Designing a minibinder for a Methylobacterium Crp/Fnr regulator

The starting design is a helical minibinder of 74 residues that lays two helices against its target, a putative Crp/Fnr family transcriptional regulator from Methylobacterium.

Target sequence: MYNRLIRRLEHAGVLSGVEIKALQDVNLRERFVVARSDVYDNDFADNVHLILGGFACRYKLWADGNRRIISLIVPGDLCDGHVPMPFVFQNRVAALTTCKVADIPRQTMVELINTYPRIARALWWVTLVKLSTMQAWLANMGREADKRIAHFFCELLVRLHAVGLADESSYEFNLTQSDLGEIFGLSNVHVNRVLKSLKDADLLIVANRRVTIPDVERLERFAEFDPGYLSGTLSFGEGIRHEA

Starting binder sequence: SDLDEMREQLMEKVKEIKEEAKKNGKGGFDPELKEYLKEELLEIMAMFFSFFGGEDPEEAEEFIRKVKEFLDED

Modelled complex:
Amino acid sequence: MYNRLIRRLEHAGVLSGVEIKALQDVNLRERFVVARSDVYDNDFADNVHLILGGFACRYKLWADGNRRIISLIVPGDLCDGHVPMPFVFQNRVAALTTCKVADIPRQTMVELINTYPRIARALWWVTLVKLSTMQAWLANMGREADKRIAHFFCELLVRLHAVGLADESSYEFNLTQSDLGEIFGLSNVHVNRVLKSLKDADLLIVANRRVTIPDVERLERFAEFDPGYLSGTLSFGEGIRHEA
Amino acid sequence: SDLDEMREQLMEKVKEIKEEAKKNGKGGFDPELKEYLKEELLEIMAMFFSFFGGEDPEEAEEFIRKVKEFLDED
């Protein structure tokens, strides 16, 4: 069972045992998508695609051939872009790491929404959070590179914690500096320079396929990060709580 | 809440995103990235209508067209 989606929806709203069982009983097909491959298969229009593990992205290829990542898809997220559009090839979804993907029939999702109001509300809040995340990325595009990069890692801590993939101050992270360059529109050299600066300031350590944040509140202040847009309208946290 | 309320919330978020894109475009934002972010928004909205706006493709297309026209306005 894909408990990452259930965890995501529980975090966004209140689900009872009825909704949880309905989600656990969903028929789905699991598959692996190797890094650098497209997530969608030949039947993509008939399914929604849930990332169960790994990182995926939505991206566009620029006229110069460079790839730009426009959104990050983490475990527990449903992939976007299932509606036919005039420029379908411009809205590709690719694995950044090897991903475990669940294909869920679109009709199954529609039936869940029509049958279970709390599932519908949770999915609606997740949709608003996706839009607010896009807004935050856009707002940060005009900022200094070190603040943009710090903000990204603060946001990712909250997103992964919501689905049980982060502790209070650290998480597994296996995106390359090239992937980060495609996210921020920066060269690999520039990304590496910023990461070294953040490490030297004891704000952020990205090493050994892991992110470690020595002091979450300090990094959040540096990045001017407010987690409110990730929690929806009914619940607001300070991001990740400090636990003794 | 009903679909009309959801559409209003969605349009309000779209307005906020458009204003954010305008602020950052004057300071050295990559114009192609702004267009890609607009495209991402339209795809999220299309996904929303495949789940919640339901089964009338003409109504969904009309709303998406209105949002696209709004995003294209200066």

The binder's first helix follows the target helix carrying Trp124, Leu131, Gln135 and Leu138. Its second helix runs from the target's Trp62, Lys60 and Arg58 to a hydrophobic patch around the target's Ile113. All structures and outcomes here are computed predictions, unverified by experiment. Each trial mutates the best design so far, called the reference.

1. Q: Does Y36E weaken or strengthen the binder's association with the target? A: It is predicted to do neither. Tyr36, on the binder's second helix, lies against the target's Lys60, Trp62 and Ile70. Glutamate keeps these neighbours and adds a salt bridge to Lys60, perhaps offsetting the loss of the ring. The starting design remains the reference.

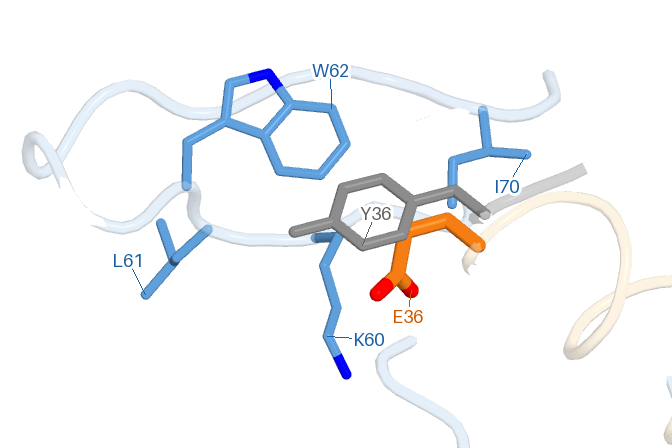
Y36E, with the old side chain in gray, the new one in orange, and target residues including Lys60, Trp62 and Ile70 in blue. The close-ups each come from a single predicted structure, whose polar contacts are dashed; the text counts only contacts that most of the models share.

2. Q: Is this binder improved by F51L? A: It appears not; predicted binding is about the same. Phe51, late in the binder's second helix, meets the target's Val48, Met109 and Ile113. Leucine reaches only Ile113, which suggests that a smaller hydrophobic group suffices. The mutation is not kept.

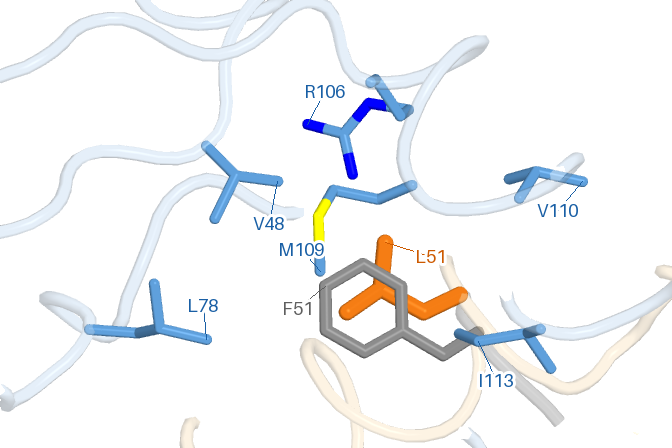
F51L among target residues Val48, Met109 and Ile113.

3. Q: How should the A21E variant be ranked against the reference? A: Below it in predicted binding. Ala21, on the binder's first helix, rests against the target's Leu138, which glutamate only grazes. A long, charged side chain probably suits this nonpolar spot less well than a methyl group. Alanine stays.

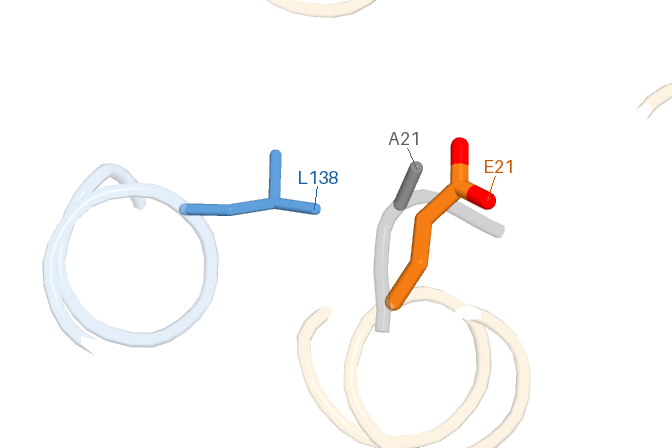
A21E beside target residue Leu138.

4. Q: True or false: the I44F variant would outperform the reference. A: False, the two are expected to tie. Ile44, on the binder's second helix, touches the target's Leu131, and so does phenylalanine. The larger ring finds no new partner, and isoleucine is retained.

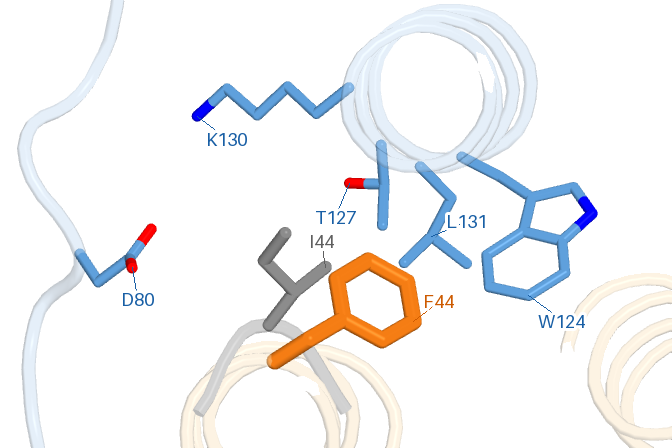
I44F with target residues Thr127, Lys130 and Leu131.

5. Q: Might the E43N variant be expected to bind more poorly? A: No; it is predicted to bind better. Glu43, on the binder's second helix, forms a salt bridge with the target's Arg58, hydrogen-bonds to its Asn91 and touches its Gly81. Asparagine merely brushes Arg58 and nearby target loop residues, so the contacts do not explain the gain. Removing a negative charge near the target's Asp80 may help. E43N enters the reference.

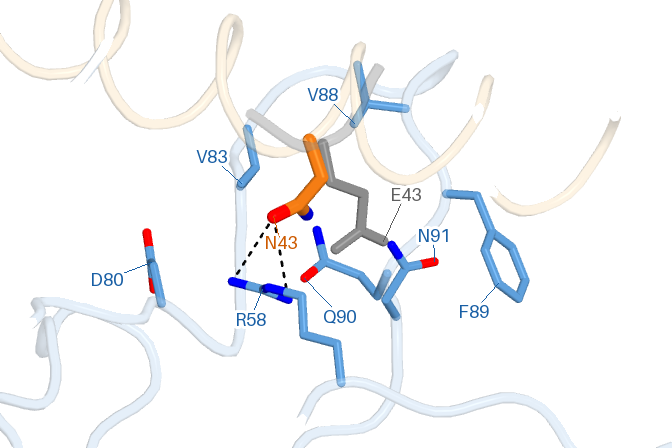
E43N with target residues Arg58, Asp80 and Asn91.

6. Q: Does E16Y weaken or strengthen the association? A: It weakens the modelled association greatly. Glu16, on the binder's first helix, hardly reaches the target's Gln135, whereas tyrosine leans on it and forms a hydrogen bond. Among other shifts, however, the binder's Glu20 loses contact with the target's Gln135 and Ala139. The bulky ring may disturb how this helix sits. The mutation is dropped.

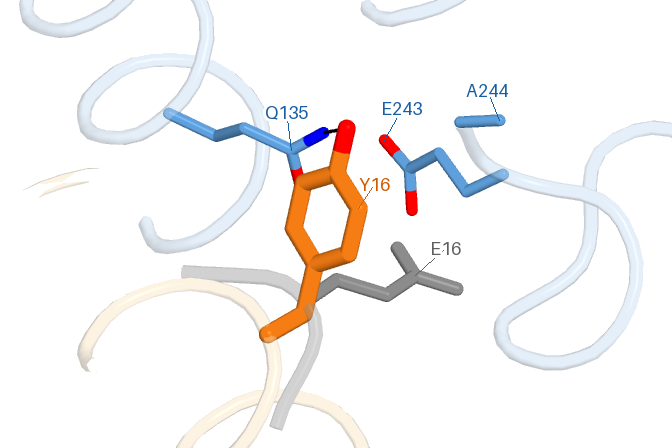
E16Y with target residues Gln135, Glu243 and Ala244.

7. Q: Is this binder improved by E32S? A: It appears not; the prediction hardly changes. Glu32, early in the binder's second helix, lies against the target's Trp62, and the shorter serine nearly loses touch with it. That contact seems to contribute little. The reference stands.

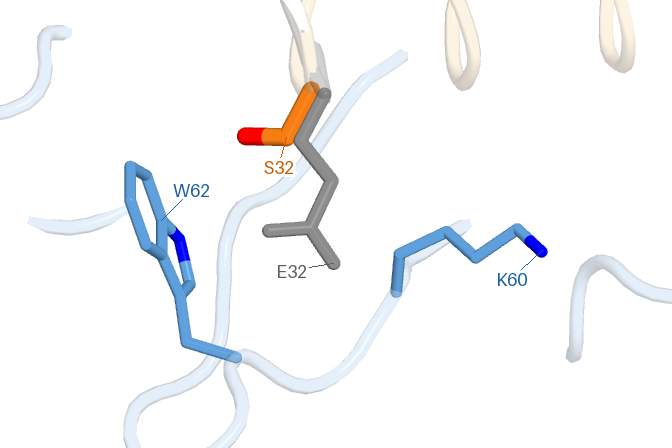
E32S near target residues Lys60 and Trp62.

8. Q: How should the M47F variant be ranked against the reference? A: Above it in predicted binding. Met47, on the binder's second helix, meets the target loop at Leu78, Cys79 and Asp80. Phenylalanine gives up Cys79 but adds the target's Val48 and Gly81, and a salt bridge appears between the binder's Asp2 and the target's Arg121. The broad, rigid ring plausibly fills the space by the loop better than flexible methionine. M47F is carried forward with E43N.

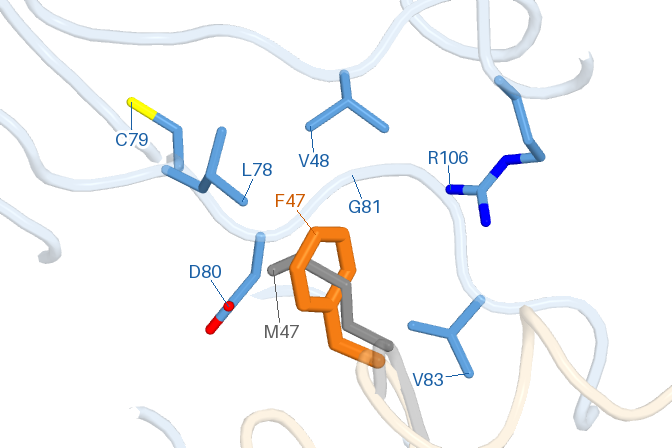
M47F among target residues Val48, Leu78, Cys79, Asp80 and Gly81.

9. Q: True or false: the L37V variant would outperform the reference. A: True, it is predicted to do so. Leu37, on the binder's second helix, touches the target's Leu138 and Met141; valine touches Met134 and Leu138. The binder also shifts, and its Tyr36 gains a hydrogen bond to the target's Ile70 backbone and contact with Leu138 and Met141. Some contacts elsewhere disappear, including the binder's Asp2 salt bridge, but the shorter side chain may let the helix settle more snugly. L37V joins the reference.

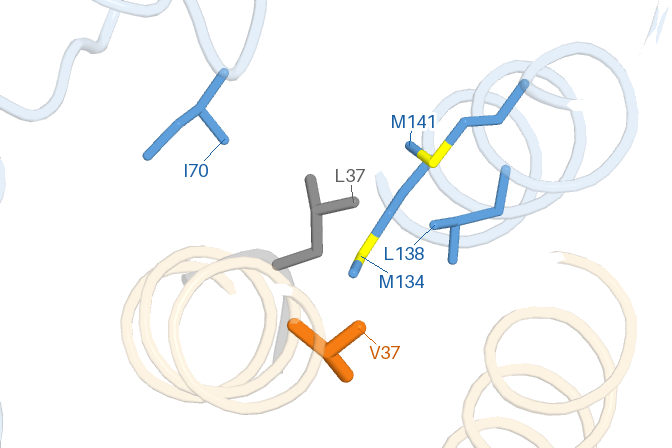
L37V with target residues Ile70, Met134, Leu138 and Met141.

10. Q: Might F51L, made in this updated reference, be expected to give poorer binding? A: No; similar binding is predicted. The binder's Phe51 now touches the target's Leu123 as well as Val48, Met109 and Ile113. Leucine again keeps only Ile113, so the ring's wider reach seems dispensable in both settings. The reference keeps phenylalanine.

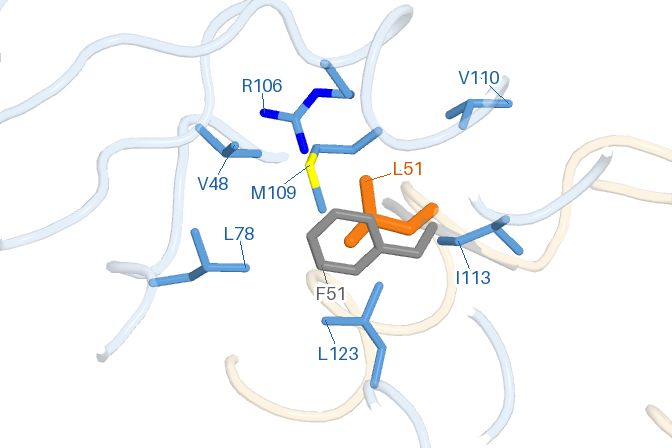
F51L among target residues Val48, Met109, Ile113 and Leu123.

11. Q: Does E5D weaken or strengthen the association? A: Neither, according to the prediction. Glu5, early in the binder's first helix, has no lasting contact with the target, and neither does aspartate. A salt bridge appears between the binder's Glu35 and the target's Lys60, without evident benefit. The mutation is set aside.

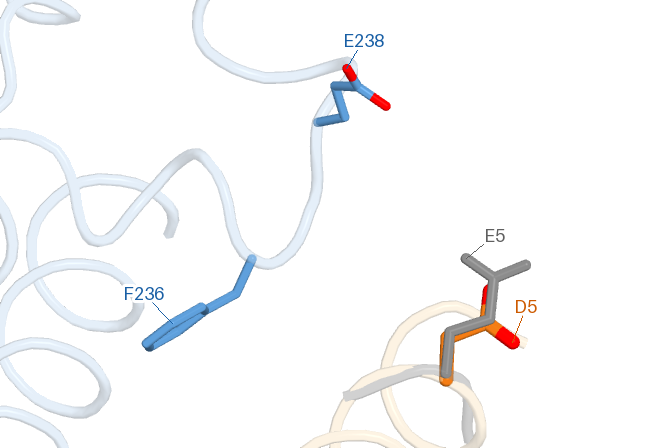
E5D with target residues Phe236 and Glu238.

12. Q: Is this binder improved by E5P? A: It appears not; computed binding stays level. Like the glutamate it replaces, proline makes no persistent target contact. Proline usually disrupts helices, but is probably tolerated so near the start of one. The reference is unchanged.

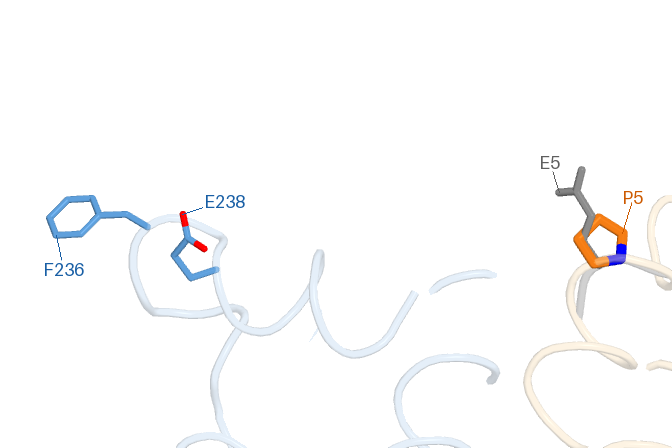
E5P with target residues Phe236 and Glu238.

13. Q: How should the E20R variant be ranked against the reference? A: Far below it in predicted binding. Glu20, on the binder's first helix, lies across the target's Leu138 and Ala139. Arginine keeps only Leu138, and the binder's Ile17 parts from the target's Leu131. Greater length or reversed charge may unsettle the pairing of these helices, though this trial cannot separate the two. Glutamate stays.

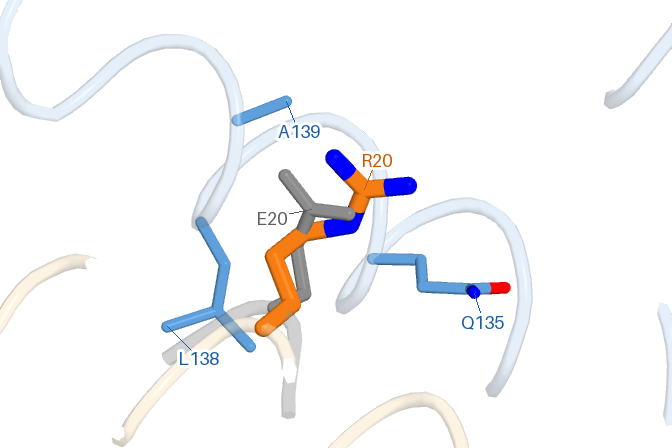
E20R beside target residues Gln135, Leu138 and Ala139.

14. Q: True or false: the F52D variant would outperform the reference. A: False, it is predicted to underperform by a wide margin. Phe52, on the binder's second helix, nestles among the target's Ile113, Ala120 and Leu123. Aspartate holds none of them, and the binder's Phe47 loses the target's Val126 and Lys130. Burying a charge among nonpolar groups is costly, which likely explains the decline. Phenylalanine is retained.

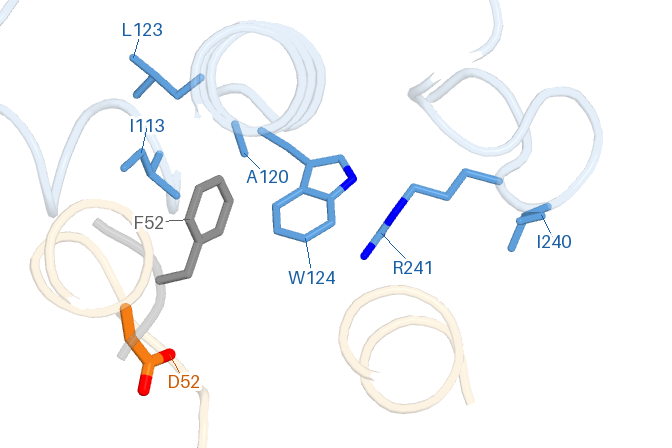
F52D with target residues Ile113, Ala120, Leu123 and Trp124.

15. Q: Might the Q9N variant be expected to bind more poorly? A: No; modelled binding is similar. Gln9, on the binder's first helix, rests on the target's Trp124. Asparagine preserves that contact, so a shorter amide seems adequate. The mutation is not adopted.

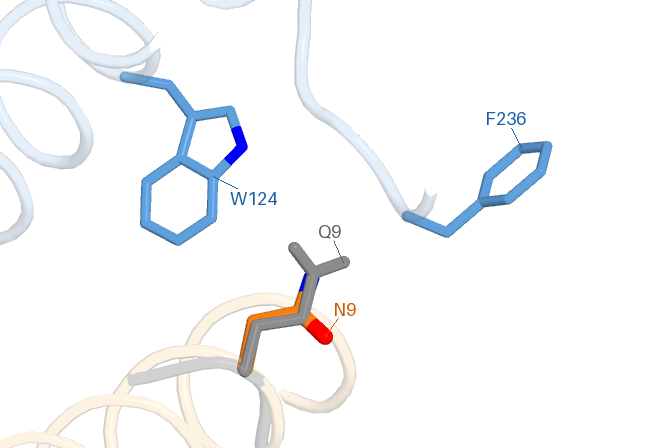
Q9N with target residues Trp124 and Phe236.

The best design overall is L37V+E43N+M47F. It is predicted to bind far better than the starting design, and its interface is modelled with confidence.

Final binder sequence: SDLDEMREQLMEKVKEIKEEAKKNGKGGFDPELKEYVKEELLNIMAFFFSFFGGEDPEEAEEFIRKVKEFLDED

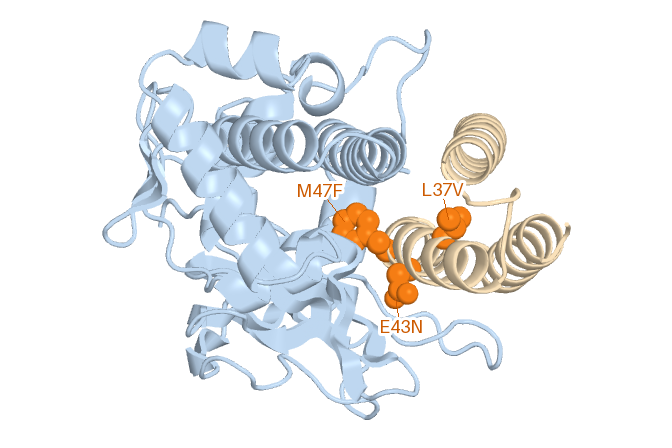
The final complex, with the target in pale blue, the binder in pale orange, and the side chains changed by L37V+E43N+M47F as orange spheres.

The predictions favor a second helix that presents hydrophobic side chains of suitable size: phenylalanine at 52 for the target's Ile113, Ala120 and Leu123, phenylalanine at 47 beside its Leu78, and compact valine at 37 against its Met134 and Leu138. At binder position 43, near the target's Arg58 and Asp80, they prefer neutral asparagine to glutamate, even at the cost of a salt bridge. Binder positions 44 and 51 accept either the aliphatic or the aromatic residue tried, while 5, 9, 32 and 36 tolerate their mutations without gain, although 36 is tested only before the binder shifts.

On the first helix, the predictions favor keeping Glu16, Glu20 and the small Ala21 opposite the target's stretch from Gln135 to Ala139. They argue against glutamate at 21, and strongly against tyrosine at 16, arginine at 20, and an aspartate at 52 that faces the target's hydrophobic patch.